The target was the transcription regulator ArsR related protein from Thermoplasma, possibly just one domain of it.

Target sequence: MSHYISIMESSCKVIKLRSPDLSDYEDREKIVESLASKVRLAILDLMVEYGEVCTCELVPALGLSQPTITIHLSKLYEAGIIEKREVKKFTFYHINPRYSGIVESVLRLR

Starting antibody Fv, heavy and light variable domains: VH: EVQLQESGTELVKPGASVKISCKASGYTLTIPYIHWVKQRPEQGLEWIGYIKTYNGKTKYNEKFKVKATLTADQSSSTAYMQLNSLTSEDSAVYFCKRPGLSPENGEYWGQGTTLTVSS VL: DIELTQSPSSLSASLGGKVTITCKASQDIGFQLGWYQHKPGKGPRLLIHYAEVLQPGIPSRFRGSGSGRDYSFSISNLEGGDIATYYCLQRYSGYTFGGGTKLEIK

In silico complex, binder last:
């Protein structure tokens, strides 16, 4: 039995790769997907320039509706790329320092 | 910790040019925006312009558009400001600065470069 | 270009007192106004951004307010360490400093 199995493997050699656990990549997928938008990249570039921004500033800056801006901010926030803080009546968003390296790298792309 | 280190004090003659450097180091490797500010004791603070260090794009205060040229070397994390056709009006302290990436970091300022233009 | 008219150019006040500085923009700048403190021999220090939002570590006796074209900044319970020149800065279109206000405490 074991000899027969060994002969079959020799006559039809299969190069095996380890089977990756795709669940290991779910967070990275979410991060990369959150960056795949010219609008979200522009939002991040504004955060690099101003340190933090609020929705009211982004509306006139991008010429997009407030609900549209909120969706984009939500995608970045849910991926952990940006953090928020509330001060009085304002909600400010800034880049999560943990991810400043990847944000700067993506903004450097040509 | 992010630090901005400017080049040293300069004494130059009228009509010359000078190039001031601003080197970023520490936690943030490439500083995407470097701003330059002129400070004269009697005239206060004036914004000169900024440069996006990763692509070289600039924005200038119209007053300084001919006087100043902003450049950057991304590989050395250094921004430069060249001042041309120097006069006594250019005698000032020049600061570079960058915005903070979070509220807790605030802004980062260089130590200032004192430029003296005299014959 | 956006102009900022900062008033007054100088102030004198007593310890424990209150001062108010104003900054008027040539057009609506949508709260894109900061307040800086500048002491001799030191770099400028951002106190307030977005017209009314204190930077971390800045005491609440510093206050900013305003909208549109008209903004104000106040310091309550003045201390000797508040002796400085104060500047407004707009960042809506380019960057423009106000003319500054020199504060002295008698």
């Amino acid at each position: 039995m074991s000899h027969y199995i060994s002969i079959m493997e020799s006559s039809c050699k299969v190069i095996k790769l380890r089977s990756p656990d795709l669940s290991d990549y779910e967070d990275r997928e979410k991060i990369v997907e959150s960056l795949a938008s010219k609008v979200r990249l522009a939002i991040l570039d504004l955060m690099v320039e101003y340190g933090e921004v609020c929705t009211c500033e982004l509306v006139p800056a991008l010429g997009l509706s407030q609900p549209t801006i909120t969706i984009h901010l939500s995608k970045l926030y849910e991926a952990g790329i940006i953090e928020k803080r509330e001060v009085k009546k304002f909600t400010f968003y800034h880049i999560n320092p943990r991810y400043s390296g990847i944000v700067e790298s993506v903004l450097r792309l040509r | 910790e992010v630090q901005l280190q400017e080049s040293g004090t300069e004494l130059v003659k009228p009509g010359a040019s000078v190039k001031i450097s601003c080197k970023a180091s520490g936690y943030t490797l490439t500083i995407p925006y470097i701003h330059w500010v002129k400070q004269r004791p009697e005239q206060g603070l004036e914004w000169i312009g900024y440069i996006k260090t990763y692509n070289g794009k600039t924005k200038y205060n119209e007053k300084f558009k001919v006087k100043a040229t902003l450049t950057a070397d991304q590989s050395s994390s250094t921004a430069y400001m060249q001042l041309n056709s120097l006069t006594s009006e250019d005698s000032a302290v020049y600061f570079c600065k960058r915005p903070g990436l979070s509220p807790e970091n605030g802004e980062y300022w260089g130590q200032g470069t004192t430029l003296t233009v005299s014959s | 270009d956006i102009e900022l008219t900062q008033s007054p150019s100088s102030l004198s006040a007593s310890l424990g007192g209150k001062v108010t500085i104003t900054c008027k923009a040539s057009q609506d700048i949508g709260f894109q106004l900061g307040w800086y403190q500048h002491k001799p021999g030191k770099g400028p220090r951002l106190l307030i951004h977005y017209a009314e939002v204190l930077q971390p570590g800045i005491p609440s006796r510093f206050r900013g307010s305003g909208s549109g074209r008209d903004y104000s900044f106040s310091i309550s319970n003045l201390e000797g360490g508040d002796i400085a020149t104060y500047y407004c800065l707009q960042r809506y279109s380019g960057y423009t400093f106000g003319g500054g206000t020199k504060l002295e405490i008698k």

Every structure here, and every gain, loss or lack of change, was estimated by computation rather than measured.

The first trial, numbering sequentially along each chain, was heavy Y33R + heavy L101Q + light Y50K, and its predicted effect was negative. It replaced two aromatic rings with positive charges and made a CDR-H3 leucine polar. Neither this variant nor the starting design could be placed reliably on the target, so no contacts explained the loss. The start remained the baseline.

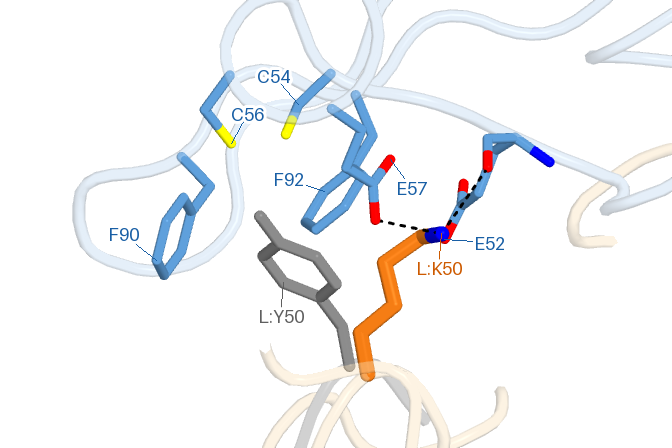
Light Y50K near target E52, E57, F90 and F92, with the old side chain in gray, the new one in orange and the target's residues in blue. Throughout, dashed lines are the polar contacts of just the one model drawn; the text counts only contacts that most of the models share.

Heavy Y27H + heavy Y54L + light Y50V was predicted to impair binding. It removed tyrosines from CDR-H1, CDR-H2 and CDR-L2. The binding position stayed uncertain, and no single mutation could be blamed.

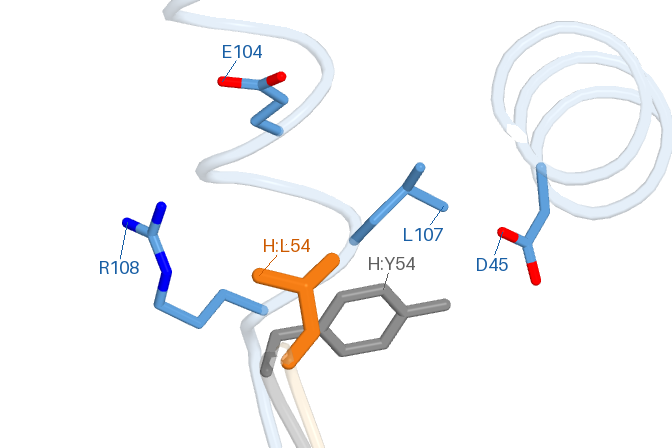
Heavy Y54L with target D45, E104, L107 and R108.

For heavy Y33K + heavy K52F, the predicted effect was negative too. In effect, a ring and a positive charge traded places between CDR-H1 and CDR-H2, again with no dependable structure to interpret.

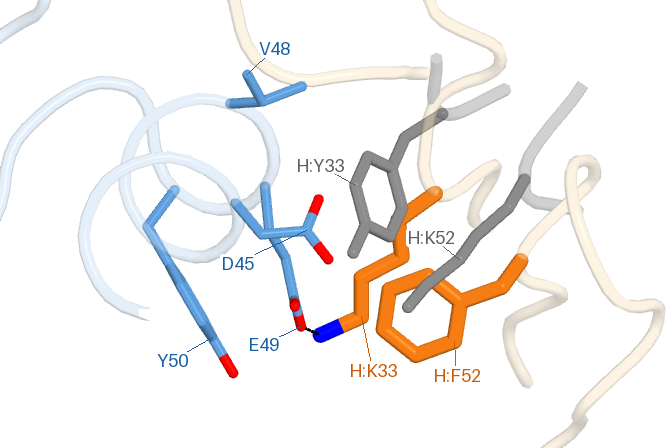
Heavy Y33K + heavy K52F beside target D45, V48, E49 and Y50.

Light Y95M, on its own, was predicted to impair binding. Methionine kept some hydrophobic bulk in CDR-L3 but gave up the ring and hydroxyl. With the complex still unsettled, it was unclear which mattered.

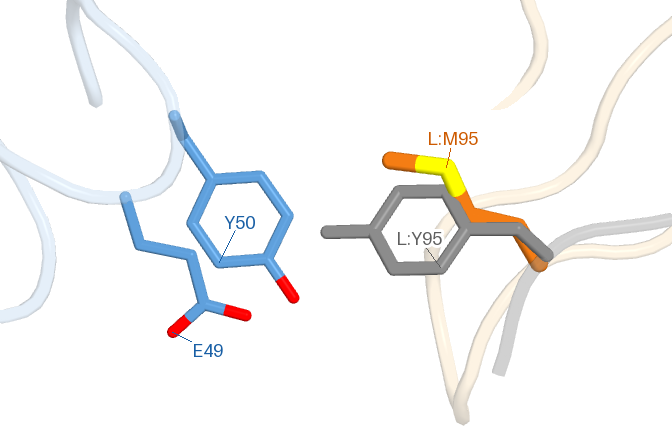
Light Y95M next to target E49 and Y50.

Then came light L54W, with a positive predicted effect. The antibody now took up a defined position, where the CDR-L2 tryptophan lay against target K88 and made a backbone hydrogen bond to target R85. A broad indole can cover the hydrocarbon stem of a lysine, which may have helped seat the loop. This design became the baseline.

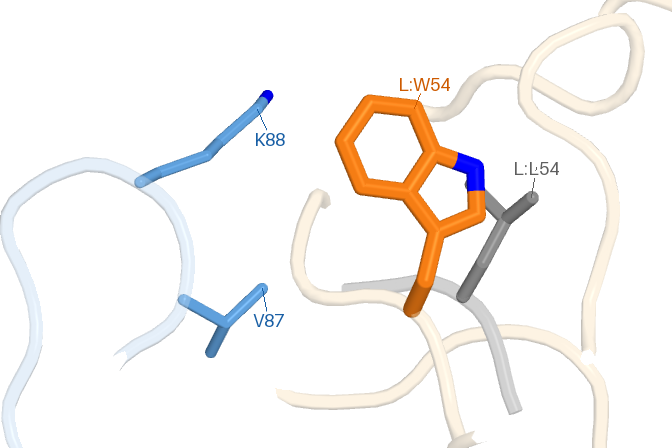
Light L54W with target V87 and K88.

Light H49E was predicted to impair binding severely. This framework histidine had hydrogen-bonded to target E52 and rested against both that residue and target F92. With glutamate, the model no longer settled on an arrangement. The likely reason was that a hydrogen-bond partner for an acid had become a repelling acid itself.

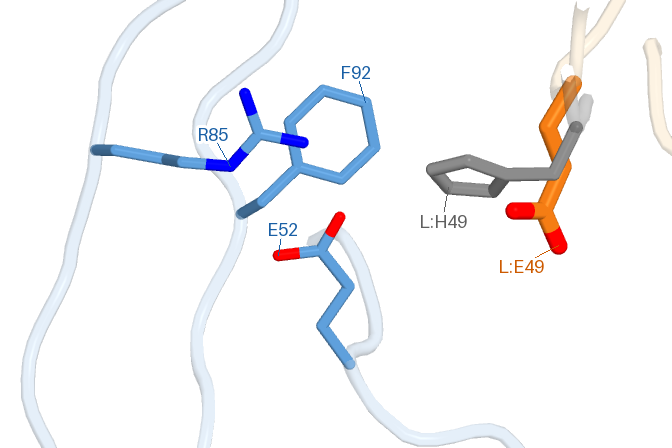
Light H49E among target E52, R85 and F92.

The predicted effect of heavy Y33F + heavy S102T + light R91L was strongly negative. In the baseline, heavy Y33 hydrogen-bonded to target D45 and leaned on V48 and E49 of the same helix. Heavy S102 touched target P97, while light R91 lay against target Y50 and formed a salt bridge with target E57. The mutations removed both the hydroxyl and the charge, and the docking became unreliable. Either loss could have contributed.

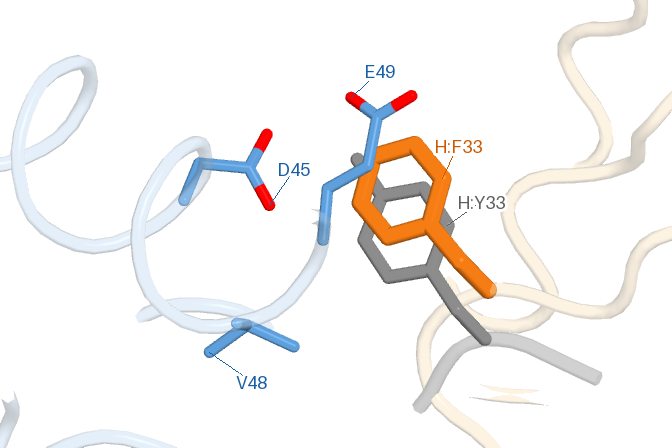
Heavy Y33F facing target D45, V48 and E49.

Light R91G, tested alone, was also predicted to impair binding sharply. Glycine could offer neither a charge to target E57 nor a side chain to target Y50, and the defined binding position vanished. This isolated the CDR-L3 arginine as important. Since leucine had supplied bulk in the previous trial without preserving the complex, the charge was plausibly part of its value.

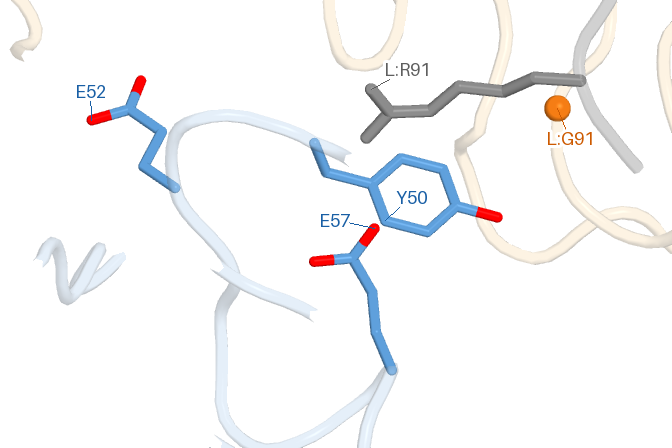
Light R91G with target Y50, E52 and E57.

With light Y50A + light Y95L, the predicted effect was heavily negative. Light Y50 had spread over target C56, E57, F90 and F92, and light Y95 had hydrogen-bonded to target E49. Alanine was presumably too small to cover that largely hydrophobic patch, and leucine had no hydroxyl to offer. No trustworthy complex remained, and the two losses could not be separated.

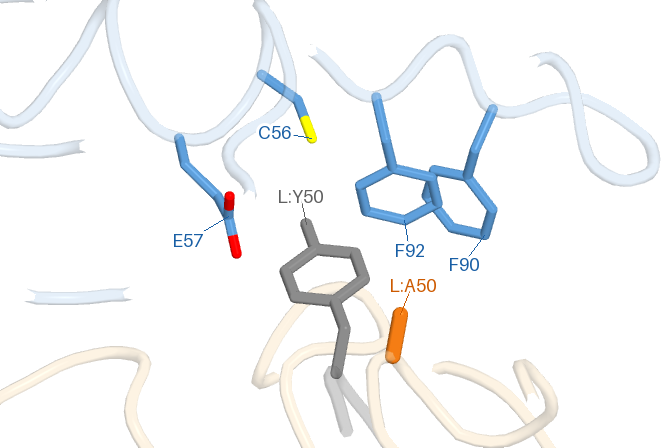
Light Y50A by target C56, E57, F90 and F92.

Heavy Y33F + heavy R98G + light V53Y was predicted to weaken binding greatly, and left the antibody's placement uncertain. It removed the hydroxyl that bonded to target D45, along with the salt bridge from heavy R98 to target E104. It also put a large ring where light V53 had nestled against target V87, F90 and F92. Lost polar contacts and crowding were both possible causes.

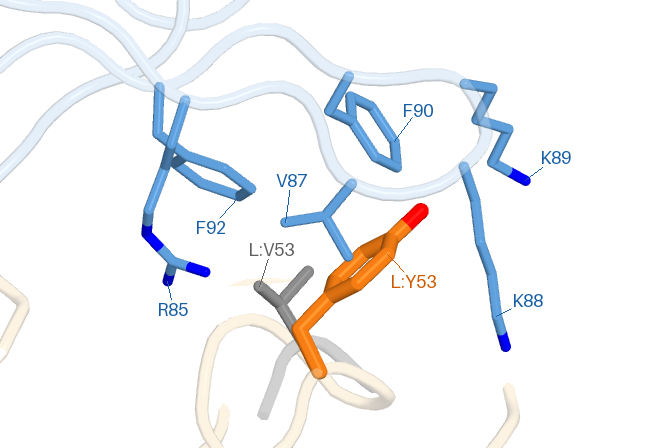
Light V53Y beside target V87, K88, F90 and F92.

Heavy Y33E had a strongly negative predicted effect, again leaving no reliable complex. The tyrosine had covered target V48 and E49 while bonding to D45, and glutamate would have brought a negative charge close to those two acids. Arginine and lysine had not helped in the early combinations either, so I would infer that the site suited a ring with a hydroxyl, beyond any simple charge preference.

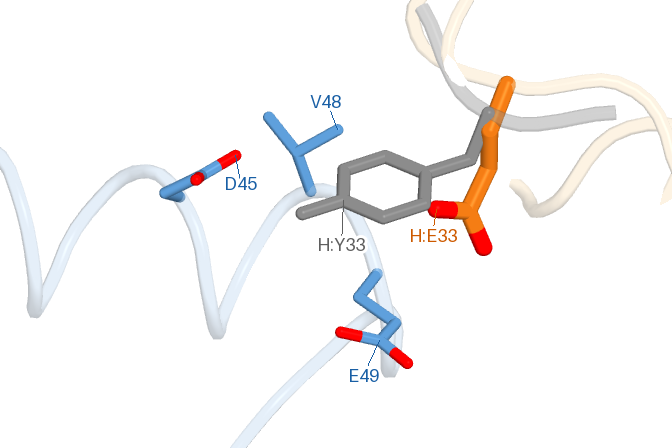
Heavy Y33E near target D45, V48 and E49.

Heavy Y54E + light Y50T was predicted to impair binding, though less drastically. Heavy Y54 had hydrogen-bonded to target D45 and rested on target R108, and light Y50 had covered the patch around target F90 and F92. An acid near D45 and a short threonine on that patch both looked like poor substitutes, but the variant's placement was too uncertain to confirm either idea.

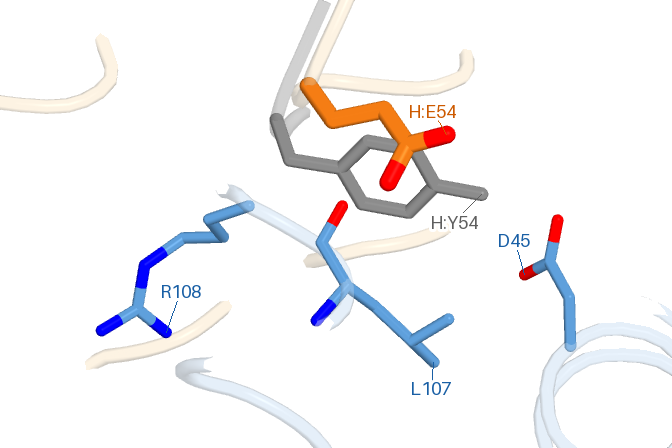
Heavy Y54E with target D45, L107 and R108.

For heavy P99A + heavy L101Y, both in CDR-H3, the predicted effect was positive. The leucine had only grazed the target, whereas tyrosine pressed against target V48, I95, S100 and E104 and hydrogen-bonded to E104. Heavy position 99 shifted its contact from target E49 to target Y50, and heavy P103 lost touch with target E52. The ring may have filled space better, and removing proline may have let the loop adjust. Both mutations entered the baseline.

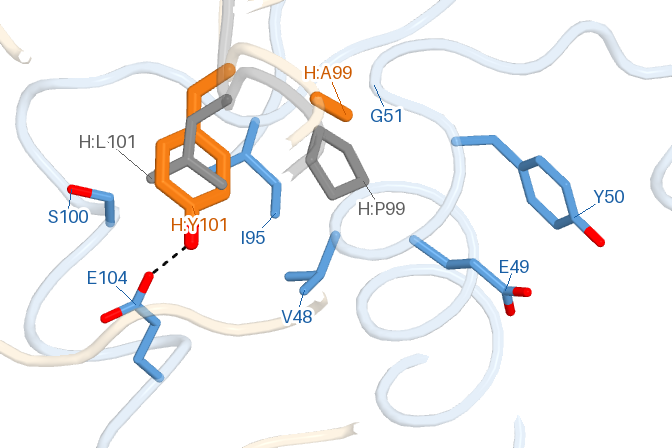
Heavy P99A + heavy L101Y among target V48, E49, Y50, I95, S100 and E104.

Heavy I31V + heavy P32A + heavy S102T was predicted to improve binding substantially. In CDR-H1, the isoleucine had made no consistent contact, but valine sat against target V48, E104, L107 and R108, while the neighboring alanine merely brushed the V48 that proline had rested on. Heavy T102 kept target P97 and added H94. Elsewhere, heavy T30 gained a hydrogen bond to target R108, heavy P103 regained target E52, and light Q32 settled against target E57. In exchange, heavy A99 left target Y50, heavy Y101 left target V48, and light Y50 left target C56.

Smaller side chains may have allowed CDR-H1 to approach the target's last helix, although no mutation was isolated. All three joined the baseline, including heavy S102T, which had earlier been part of an unfavorable combination.

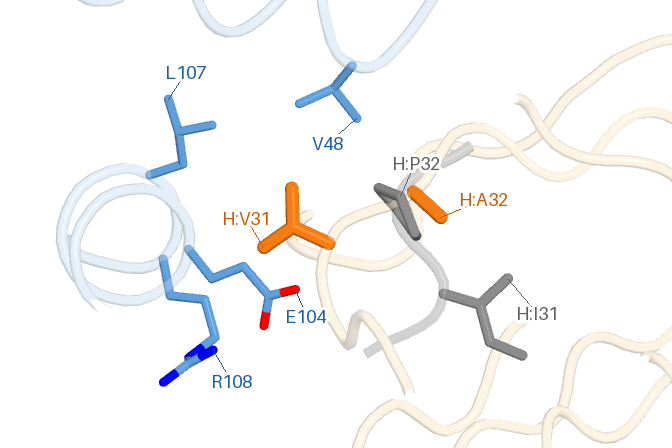
Heavy I31V + heavy P32A with target V48, E104, L107 and R108, the old binder laid onto the new pose.

The predicted effect of heavy Y33H + heavy Y101F + heavy P103L was strongly negative. Histidine preserved the hydrogen bond to target D45 and the contacts with V48 and E49. Phenylalanine lost the bond to target E104 and traded target S100 for V48. Leucine kept target R85 but let go of E52 and H94. Heavy T102 also came away from target H94 and P97, and heavy V31 from target L107. Restored contacts at heavy A99 and light Y50 did not compensate. The pattern suggested a disturbed CDR-H3, perhaps from losing proline's rigidity.

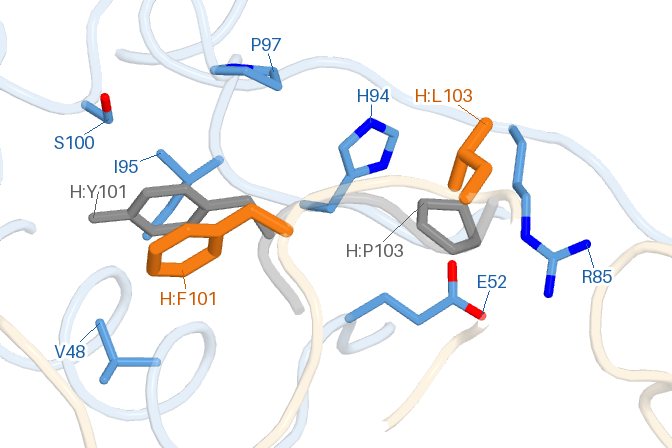
Heavy Y101F + heavy P103L near target V48, E52, R85, H94, I95 and P97.

Heavy A32M + heavy Y101F was predicted to impair binding. Methionine, despite its length, only skimmed target V48, as alanine had. Phenylalanine stayed on target I95 and S100 but could not hydrogen-bond to E104. Heavy L29 reached target S100, while heavy V31 lost target V48. The missing hydroxyl or extra bulk in CDR-H1 could each have been responsible.

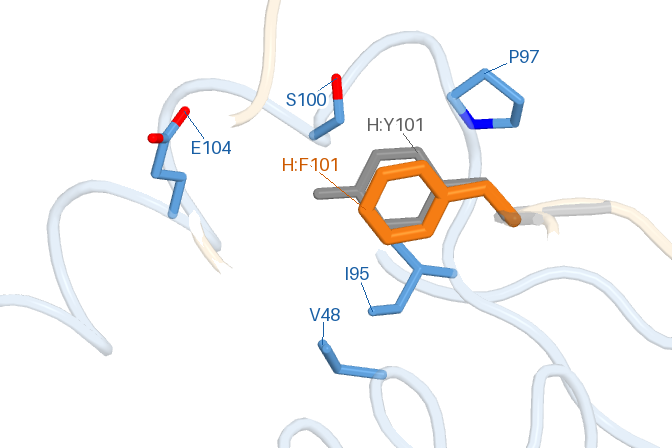
Heavy Y101F with target V48, I95, P97, S100 and E104.

Light G30I + light Q32L + light V53I had a positive predicted effect. In CDR-L1, isoleucine made glancing contact with target C56, E57 and P60, where glycine had made nothing lasting. Leucine stayed against target E57 but gave up glutamine's hydrogen bond. Light I53 retained target V87, F90 and F92 and extended to K88, so modest growth seemed to fit where tyrosine may have been too large.

Heavy Q74 gained a hydrogen bond to target R108, heavy A99 returned to target Y50, and heavy V31 lost target L107. Heavy Y101 moved from target I95 to P97 and lost its bond to E104, suggesting that this bond was not indispensable. The three mutations were kept as a group.

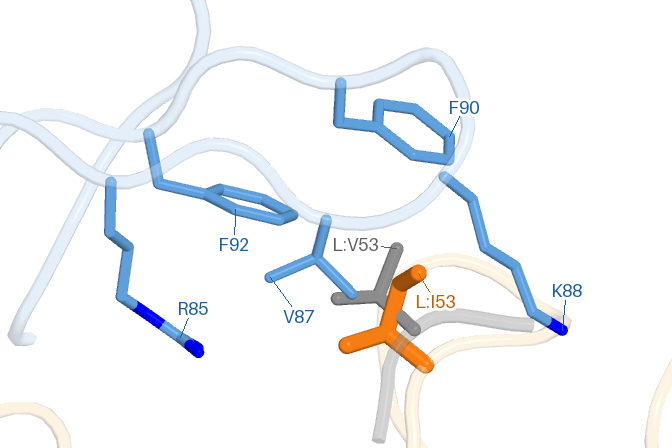
Light V53I beside target R85, V87, K88, F90 and F92.

That baseline was the best design overall, with a confidently modelled interface and far better predicted binding than the start. It carried heavy I31V + P32A + P99A + L101Y + S102T and light G30I + Q32L + V53I + L54W.

Final sequence: VH: EVQLQESGTELVKPGASVKISCKASGYTLTVAYIHWVKQRPEQGLEWIGYIKTYNGKTKYNEKFKVKATLTADQSSSTAYMQLNSLTSEDSAVYFCKRAGYTPENGEYWGQGTTLTVSS VL: DIELTQSPSSLSASLGGKVTITCKASQDIIFLLGWYQHKPGKGPRLLIHYAEIWQPGIPSRFRGSGSGRDYSFSISNLEGGDIATYYCLQRYSGYTFGGGTKLEIK

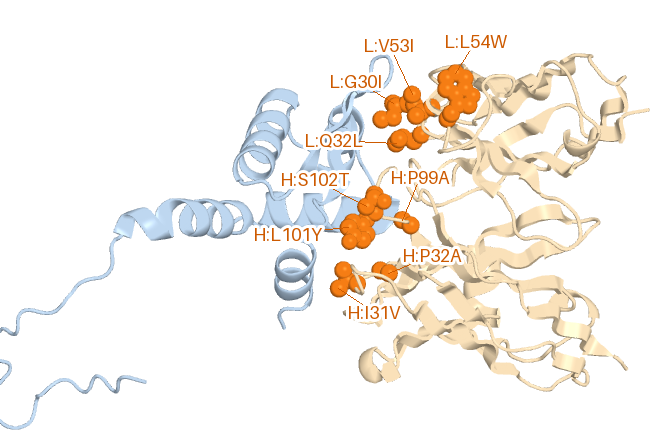
The whole final complex, with the target in pale blue, the binder in pale orange and the side chains that differ from the start as orange spheres.

So what did this target want? The predictions favored hydrogen-bond donors and positive charges facing its acids: heavy Y33, K52 and Y54 at target D45, light Y95 at target E49, light H49 at target E52, and light R91 at target E57. The target's hydrophobic patch around V87, F90 and F92 suited the ring of light Y50 and a branched aliphatic residue at light 53, with light E52 pairing with target K88 and K89 alongside. Tryptophan at light 54 was favored too, although it was no longer among the final contacts.

On the heavy chain, the predictions favored compact residues at 31 and 32, with T30 bonding to target E104 and R108, and a CDR-H3 with alanine at 99, tyrosine at 101, threonine at 102 and proline at 103. That support came from combinations. The clearest things to avoid were acids at heavy 33 or light 49 and the loss of light R91. More tentatively, the predictions argued against stripping the interface tyrosines of their rings or hydroxyls, or adding much bulk at heavy 32 or light 53.